Researcher: The target is a multi-ubiquitin domain-containing protein from an uncultured archaeon: MENQNKDKDIKYTVNDKEQETDQKVMTPRAILEKAGIDPTLNYLVQIEGKKQISYKDSPDQNIEMHNNMKFISISTGPTPVS

The starting antibody Fv, numbered sequentially along each chain, is: VH: QVQLQESGPGLVKPSETLSLTCTVSGGSIITKDYNWGWIRQPPGKGLEWIGSIDHDRSTNYNPSLKSRVTISVDTSKNQFSLKMNSMTAADTAVYYCARLDLLTFIGPGIHISFDIEYWGQGTLVTVSS VL: QSALTQPPSVSGAPGQRVAISCTGSSANIGAGNQVHWYQQLPRTAPKLLIYGLGLRASGVPDRFSGSQSGTSASLVITGLQPEDEADYFCQSLDSSTGAVVFGTGTKVTVL

Modeller: All structures and binding outcomes here are computed predictions, with no measured affinities behind them.

Researcher: What does heavy-chain F105Y do? Phe105, in CDR-H3, lies against the target's Gln52 and Ser54.

Modeller: The modelled interaction gets stronger, and this candidate becomes the parent. Tyr105 still rests on Ser54 and now hydrogen-bonds to it, though the Gln52 contact drops out in this model. A ring with a polar group probably suits this polar stretch of strand.

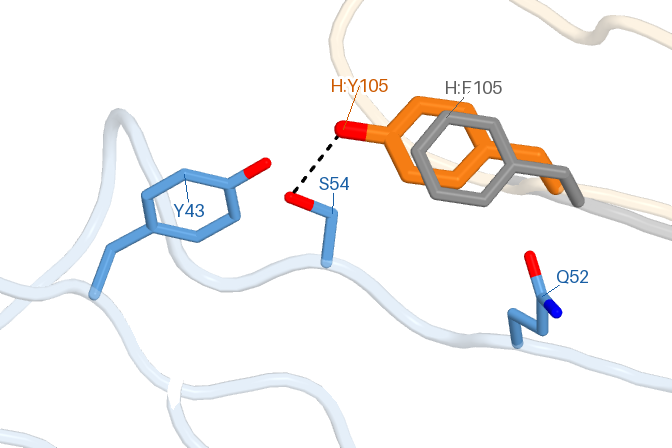
Heavy-chain F105Y beside target Tyr43, Gln52 and Ser54, with the old side chain gray, the new one orange and target residues blue. In every panel, a dashed line is a polar contact in that particular model; only those that persist from model to model count as bonds in the text.

Researcher: In this parent, light-chain Leu53 of CDR-L2 touches target Val45, Gln52 and Ile74. How does L53E fare?

Modeller: It is predicted to be severely damaging, so leucine stays. Glu53 makes a hydrogen bond to target Tyr43 but gives up leucine's packing. A carboxylate is probably a poor partner for the greasy surface of Val45 and Ile74.

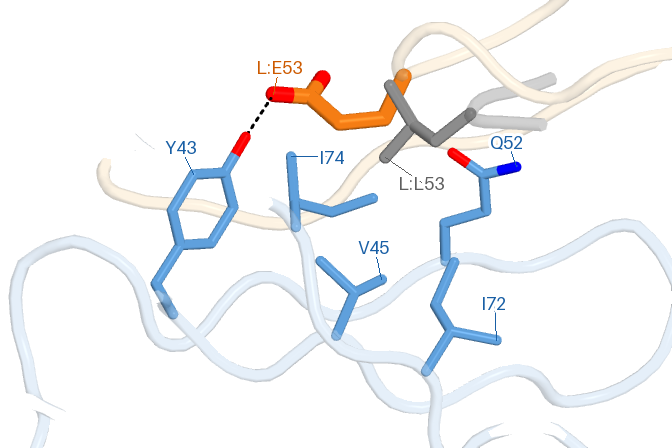
Light-chain L53E with target Tyr43, Val45, Gln52, Ile72 and Ile74.

Researcher: What about heavy-chain I106Q with light-chain L55N? Ile106 leans on target Lys51 and forms backbone hydrogen bonds with Gln52 and Ser54, while Leu55 covers target Ile47 and Ile72.

Modeller: The modelled interaction gets much weaker, and neither mutation is kept. The antibody can't be placed reliably, so there are no new contacts to interpret. Replacing hydrophobic side chains with amides plausibly costs packing, but either mutation or both could be responsible.

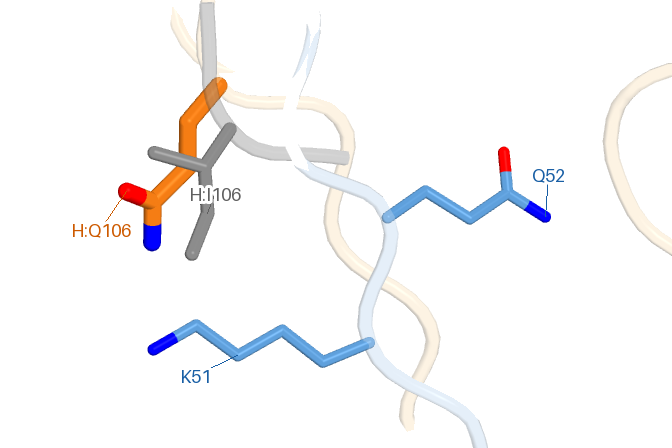
Heavy-chain I106Q with target Lys51 and Gln52.

Researcher: Consider heavy-chain L102K/L103I. Leu102 only grazes target Lys50, whereas Leu103 sits against Lys50 and Gln52.

Modeller: This pair is predicted to be advantageous and joins the parent. Lys102 still just brushes Lys50, and Ile103 has the same partners as leucine, so the contacts don't explain the gain. Beta-branched isoleucine might favor an extended backbone beside the target's strand, but its effect can't be separated from the lysine's.

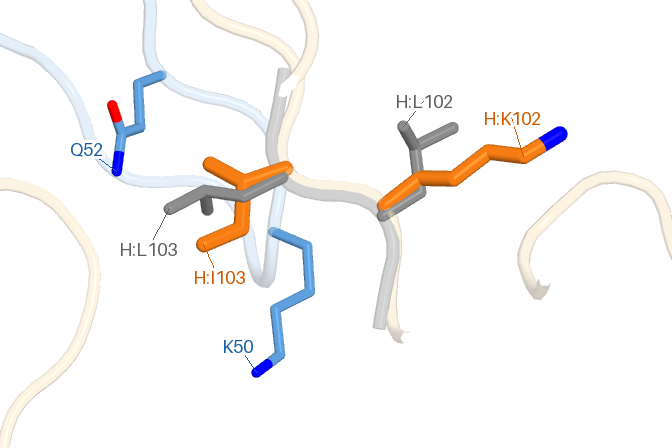
Heavy-chain L102K/L103I with target Lys50 and Gln52.

Researcher: With heavy-chain Ile103 now against target Lys50 and Gln52, what follows from I103T?

Modeller: A far weaker modelled interaction, so the parent keeps isoleucine. Thr103 touches Gln52 but leaves Lys50, which also loses its packing with heavy-chain Asp101 and its salt bridge with heavy-chain Asp115. Light-chain Leu53 parts from Gln52 too. New contacts appear, from heavy-chain Asp33 to Lys50 and from light-chain Ala19 and Ser69 to target Ser82 and Thr79 respectively, without making up the loss. Threonine is also beta-branched, so nonpolar bulk seems to be what supports the arrangement around Lys50.

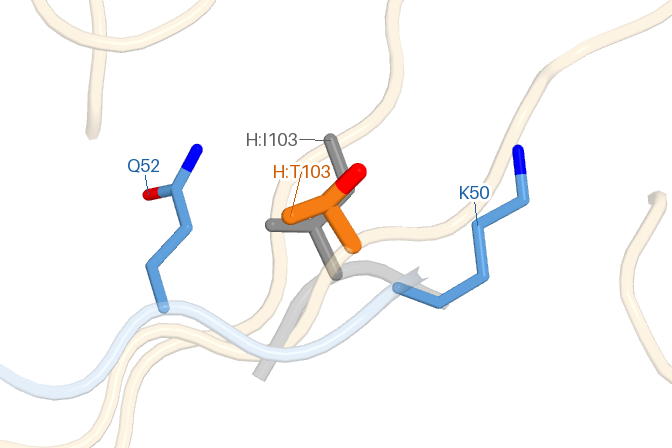
Heavy-chain I103T with target Lys50 and Gln52.

Researcher: And heavy-chain I103E, replacing that same contact with target Lys50 and Gln52?

Modeller: That is predicted to be very damaging and is dropped. No dependable binding arrangement emerges. An acid near lysine may look attractive, but heavy-chain Asp101 and Asp115 already pair with Lys50 in the parent. Position 103 more likely serves to cover the hydrocarbon portions of the target's side chains.

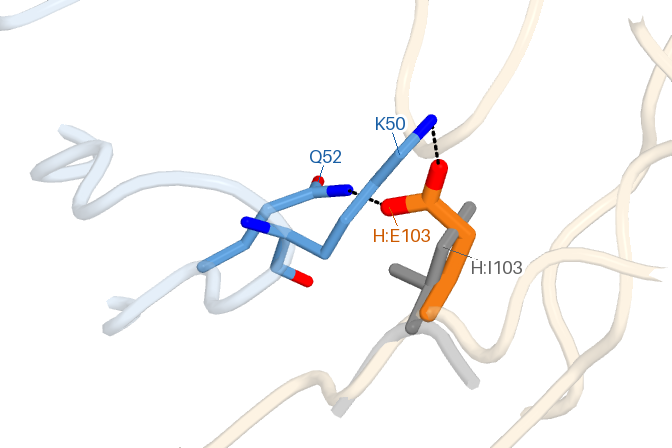
Heavy-chain I103E with target Lys50 and Gln52.

Researcher: How about heavy-chain H111R with light-chain V100I? Neither His111 in CDR-H3 nor Val100 in CDR-L3 touches the target consistently.

Modeller: Together they make the modelled interaction stronger, and both are carried forward. Arg111 and Ile100 form no steady target contacts either. An indirect effect on loop shape or charge is possible, but the contacts offer no explanation, and neither mutation can take the credit alone.

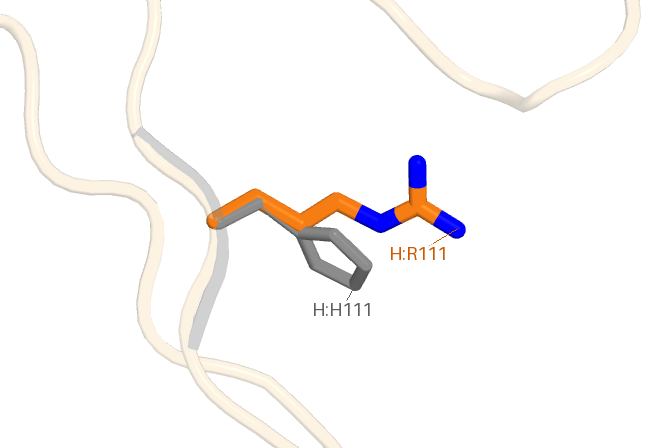
Heavy-chain H111R, with no target residue close enough to draw.

Researcher: Heavy-chain Pro108 in CDR-H3 just reaches target Asp57. What happens with P108R?

Modeller: The mutation is predicted to be advantageous, giving a new parent. Arg108 lies against Asp57 and forms a salt bridge with it. A long, positive side chain plausibly suits this acidic loop residue, although removing proline's backbone constraint could also contribute.

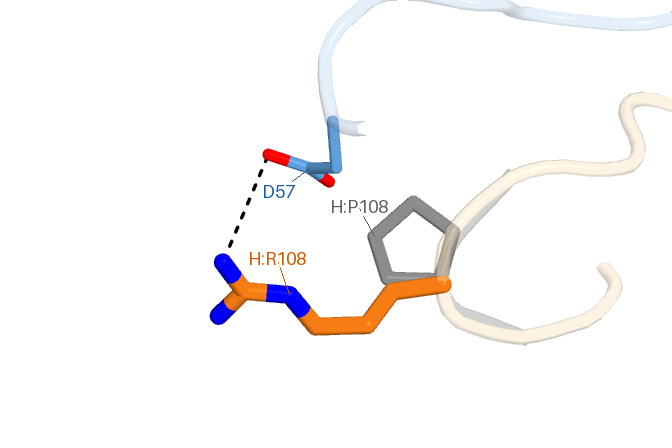
Heavy-chain P108R with target Asp57.

Researcher: What does light-chain L53P do, where leucine meets target Val45, Gln52 and Ile74?

Modeller: The modelled interaction weakens sharply, and Leu53 is retained. Pro53 holds on to Ile74 alone. Proline is nonpolar, but it probably lacks the reach to span this patch and may also distort the loop.

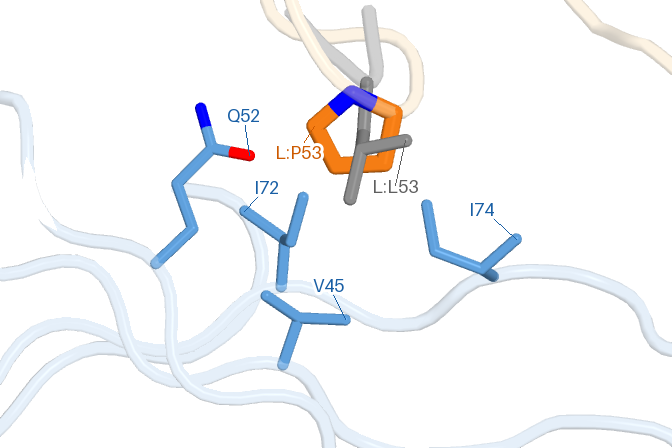
Light-chain L53P with target Val45, Gln52, Ile72 and Ile74.

Researcher: Heavy-chain Ile30, in CDR-H1, has no lasting target contact. What about I30T?

Modeller: It is predicted to be tolerated without benefit, so the parent stands. Thr30 also stays off the target. The salt bridge from heavy-chain Arg108 to target Asp57 disappears in this model, which cautions against attributing the P108R gain to that bridge alone.

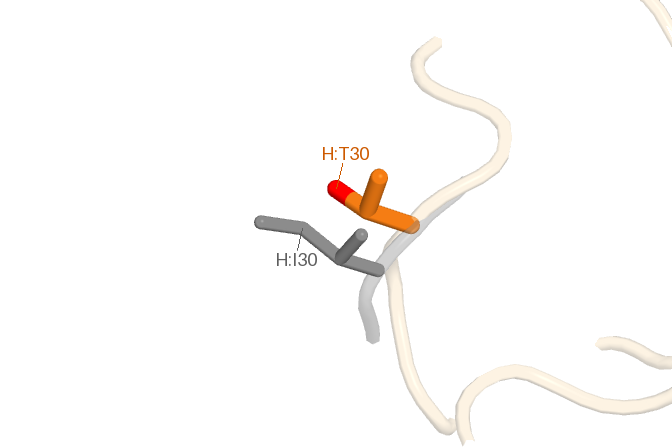
Heavy-chain I30T, with no target residue near enough to show.

Researcher: Take heavy-chain Y105M with light-chain L53I. In the parent, Tyr105 touches target Gln52 and Ser54 and hydrogen-bonds to Ser54, while Leu53 contacts target Val45, Gln52 and Ile74.

Modeller: The combination is predicted to be highly damaging and is set aside. Met105 keeps both packing partners but loses the hydrogen bond. Ile53 keeps Val45 and Ile74 while trading Gln52 for Ile72. The missing bond, the missing ring or the altered branching could each matter, and this candidate doesn't distinguish them.

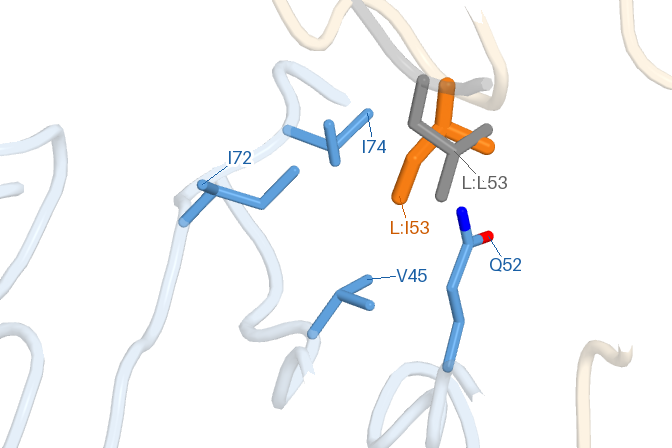
Light-chain L53I with target Val45, Gln52, Ile72 and Ile74.

Researcher: What comes of heavy-chain D56S? Asp56 sits in CDR-H2 without a steady target partner.

Modeller: The modelled interaction stays about the same, and the parent is unchanged. Ser56 finds no partner either, so the charge here appears to matter little.

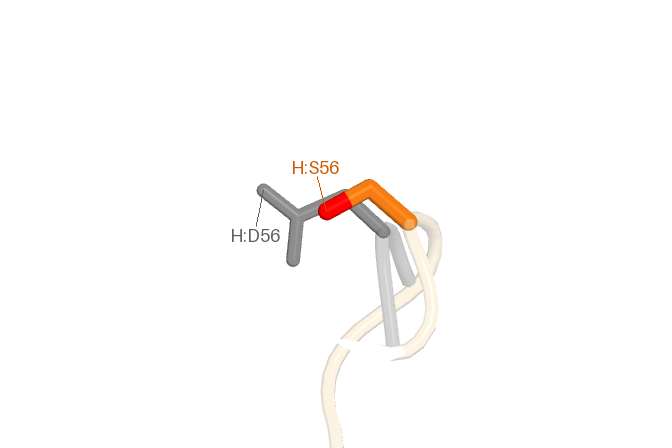
Heavy-chain D56S, with no target residue within drawing range.

Researcher: And light-chain A31G, at a CDR-L1 alanine that doesn't consistently touch the target?

Modeller: Glycine is predicted to be tolerated, but isn't adopted. It makes no steady contact, and the lost methyl group was probably contributing little to the interface.

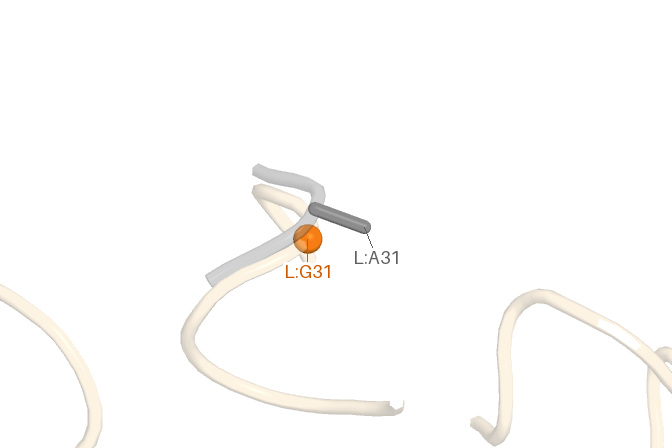
Light-chain A31G, with no target residue close enough to draw.

Researcher: Light-chain Tyr51, in the framework, skims target Lys50, and light-chain Arg56, in CDR-L2, forms a salt bridge with target Asp16. How does Y51V/R56K turn out?

Modeller: There is little change in the modelled interaction, so the parent remains. Neither Val51 nor Lys56 holds a target contact, and light-chain Leu53 loses touch with target Val45. Those contacts seem dispensable in this candidate. Salt bridges exposed to water often contribute little, which might apply at Asp16.

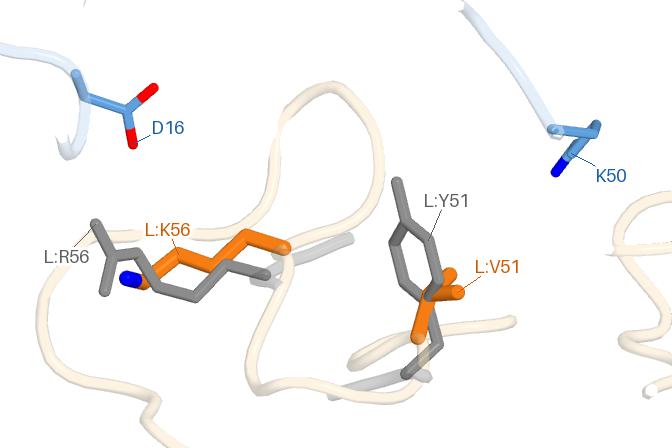
Light-chain Y51V/R56K with target Asp16 and Lys50.

Researcher: What if heavy-chain I30T/D56S are combined? Neither original residue steadily engages the target.

Modeller: The pair is predicted to be tolerated, as each was alone, and isn't carried forward. Thr30 and Ser56 remain without target partners, and there is no sign that they cooperate.

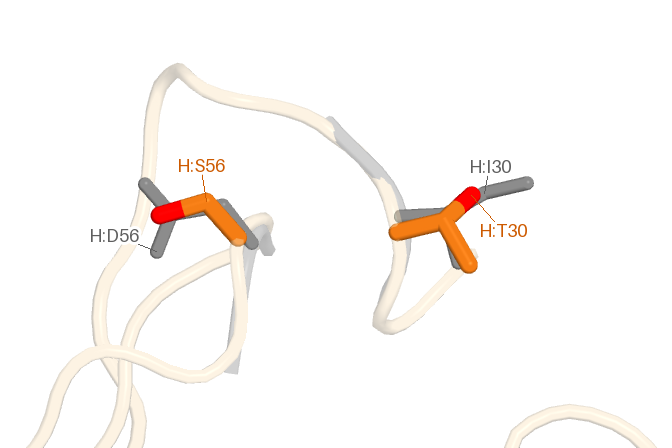
Heavy-chain I30T/D56S, with no target residue near enough to show.

Researcher: How does heavy-chain H55Y do alongside light-chain A31G? His55 in CDR-H2 lacks a regular target contact, as does Ala31.

Modeller: The modelled interaction holds roughly level, and the parent is kept. Neither Tyr55 nor Gly31 gains a contact, which suggests that even the larger ring falls short of the target.

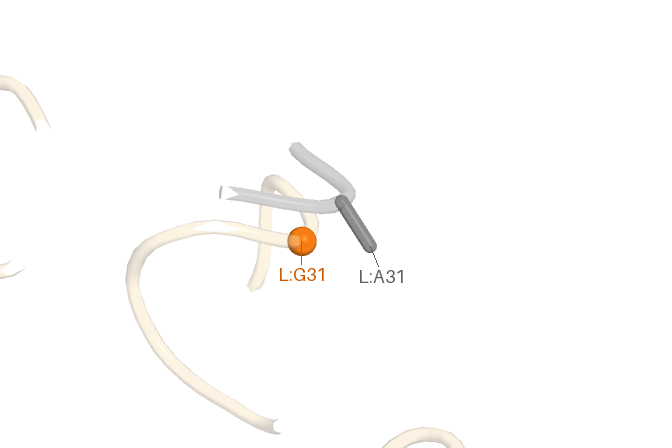
Light-chain A31G, with no target residue within drawing range.

Researcher: Heavy-chain Asn35 in CDR-H1 makes no persistent target contact. What is the effect of N35Y?

Modeller: It is predicted to be tolerated, leaving the parent as it is. Tyr35 doesn't engage the target, so the extra bulk apparently fits without adding anything.

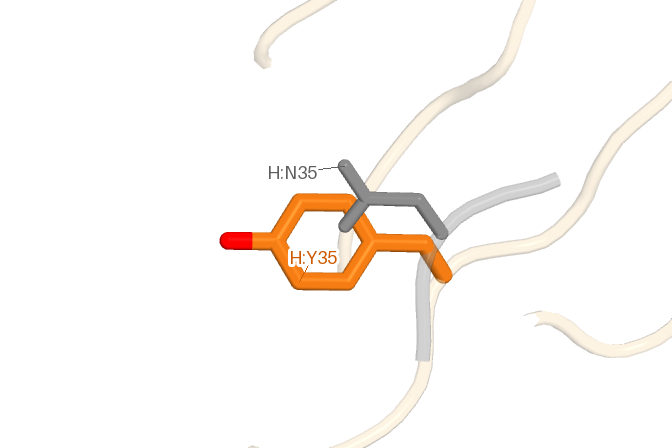
Heavy-chain N35Y, with no target residue close enough to draw.

Researcher: What about heavy-chain H55Y/D56S, at neighboring CDR-H2 residues with no steady target partners?

Modeller: The modelled interaction is essentially unchanged, and the mutations aren't retained. Tyr55 and Ser56 form no lasting contacts, consistent with this part of the loop lying outside the interface.

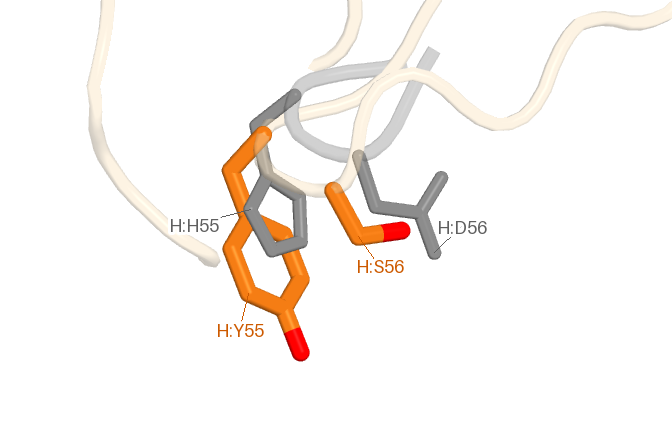
Heavy-chain H55Y/D56S, with no target residue near enough to show.

Researcher: Which candidate is best overall?

Modeller: The parent carrying heavy-chain L102K/L103I/F105Y/P108R/H111R and light-chain V100I. Its modelled interaction is far stronger than the starting antibody's, and its interface is predicted with confidence.

Its sequence is: VH: QVQLQESGPGLVKPSETLSLTCTVSGGSIITKDYNWGWIRQPPGKGLEWIGSIDHDRSTNYNPSLKSRVTISVDTSKNQFSLKMNSMTAADTAVYYCARLDKITYIGRGIRISFDIEYWGQGTLVTVSS VL: QSALTQPPSVSGAPGQRVAISCTGSSANIGAGNQVHWYQQLPRTAPKLLIYGLGLRASGVPDRFSGSQSGTSASLVITGLQPEDEADYFCQSLDSSTGAIVFGTGTKVTVL

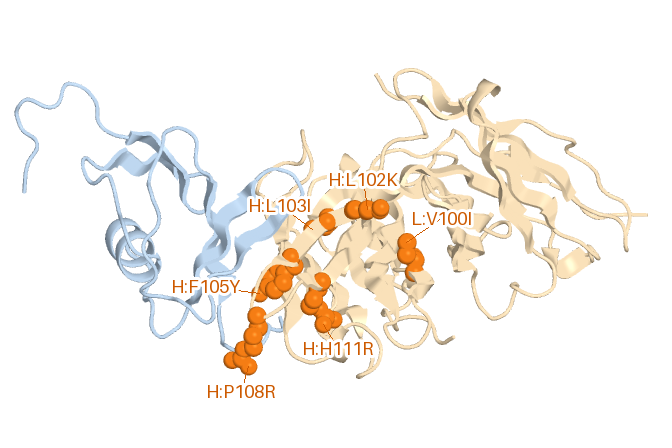
The whole final complex, with the target pale blue, the antibody pale orange and side chains that differ from the start as orange spheres.

Researcher: What does this target want from a binder?

Modeller: The predictions favor a CDR-H3 that runs alongside the target from Lys50 to Ser54, paired backbone to backbone through heavy-chain Thr104 and Ile106. In that loop they favor the acids Asp101 and Asp115 around target Lys50, a sizeable nonpolar side chain at 103, a tyrosine at 105 that both packs and hydrogen-bonds at target Ser54, and an arginine at 108 facing target Asp57.

On the light chain, they favor Leu53 and Leu55 over the target's hydrophobic patch of Val45, Ile47, Ile72 and Ile74. Light-chain Gln34 hydrogen-bonds to target Gln52, and light-chain framework residues Arg17 and Ser69 reach the target's tail, though no candidate tests those positions.

The predictions argue against threonine or glutamate at heavy-chain 103, and glutamate or proline at light-chain 53. They also disfavor heavy-chain I106Q with light-chain L55N, and heavy-chain Y105M with light-chain L53I, each judged only as a pair. The mutations in CDR-H1, CDR-H2 and CDR-L1 make little difference, while every predicted gain includes a change in CDR-H3 and leaves the CDR-L2 leucines in place.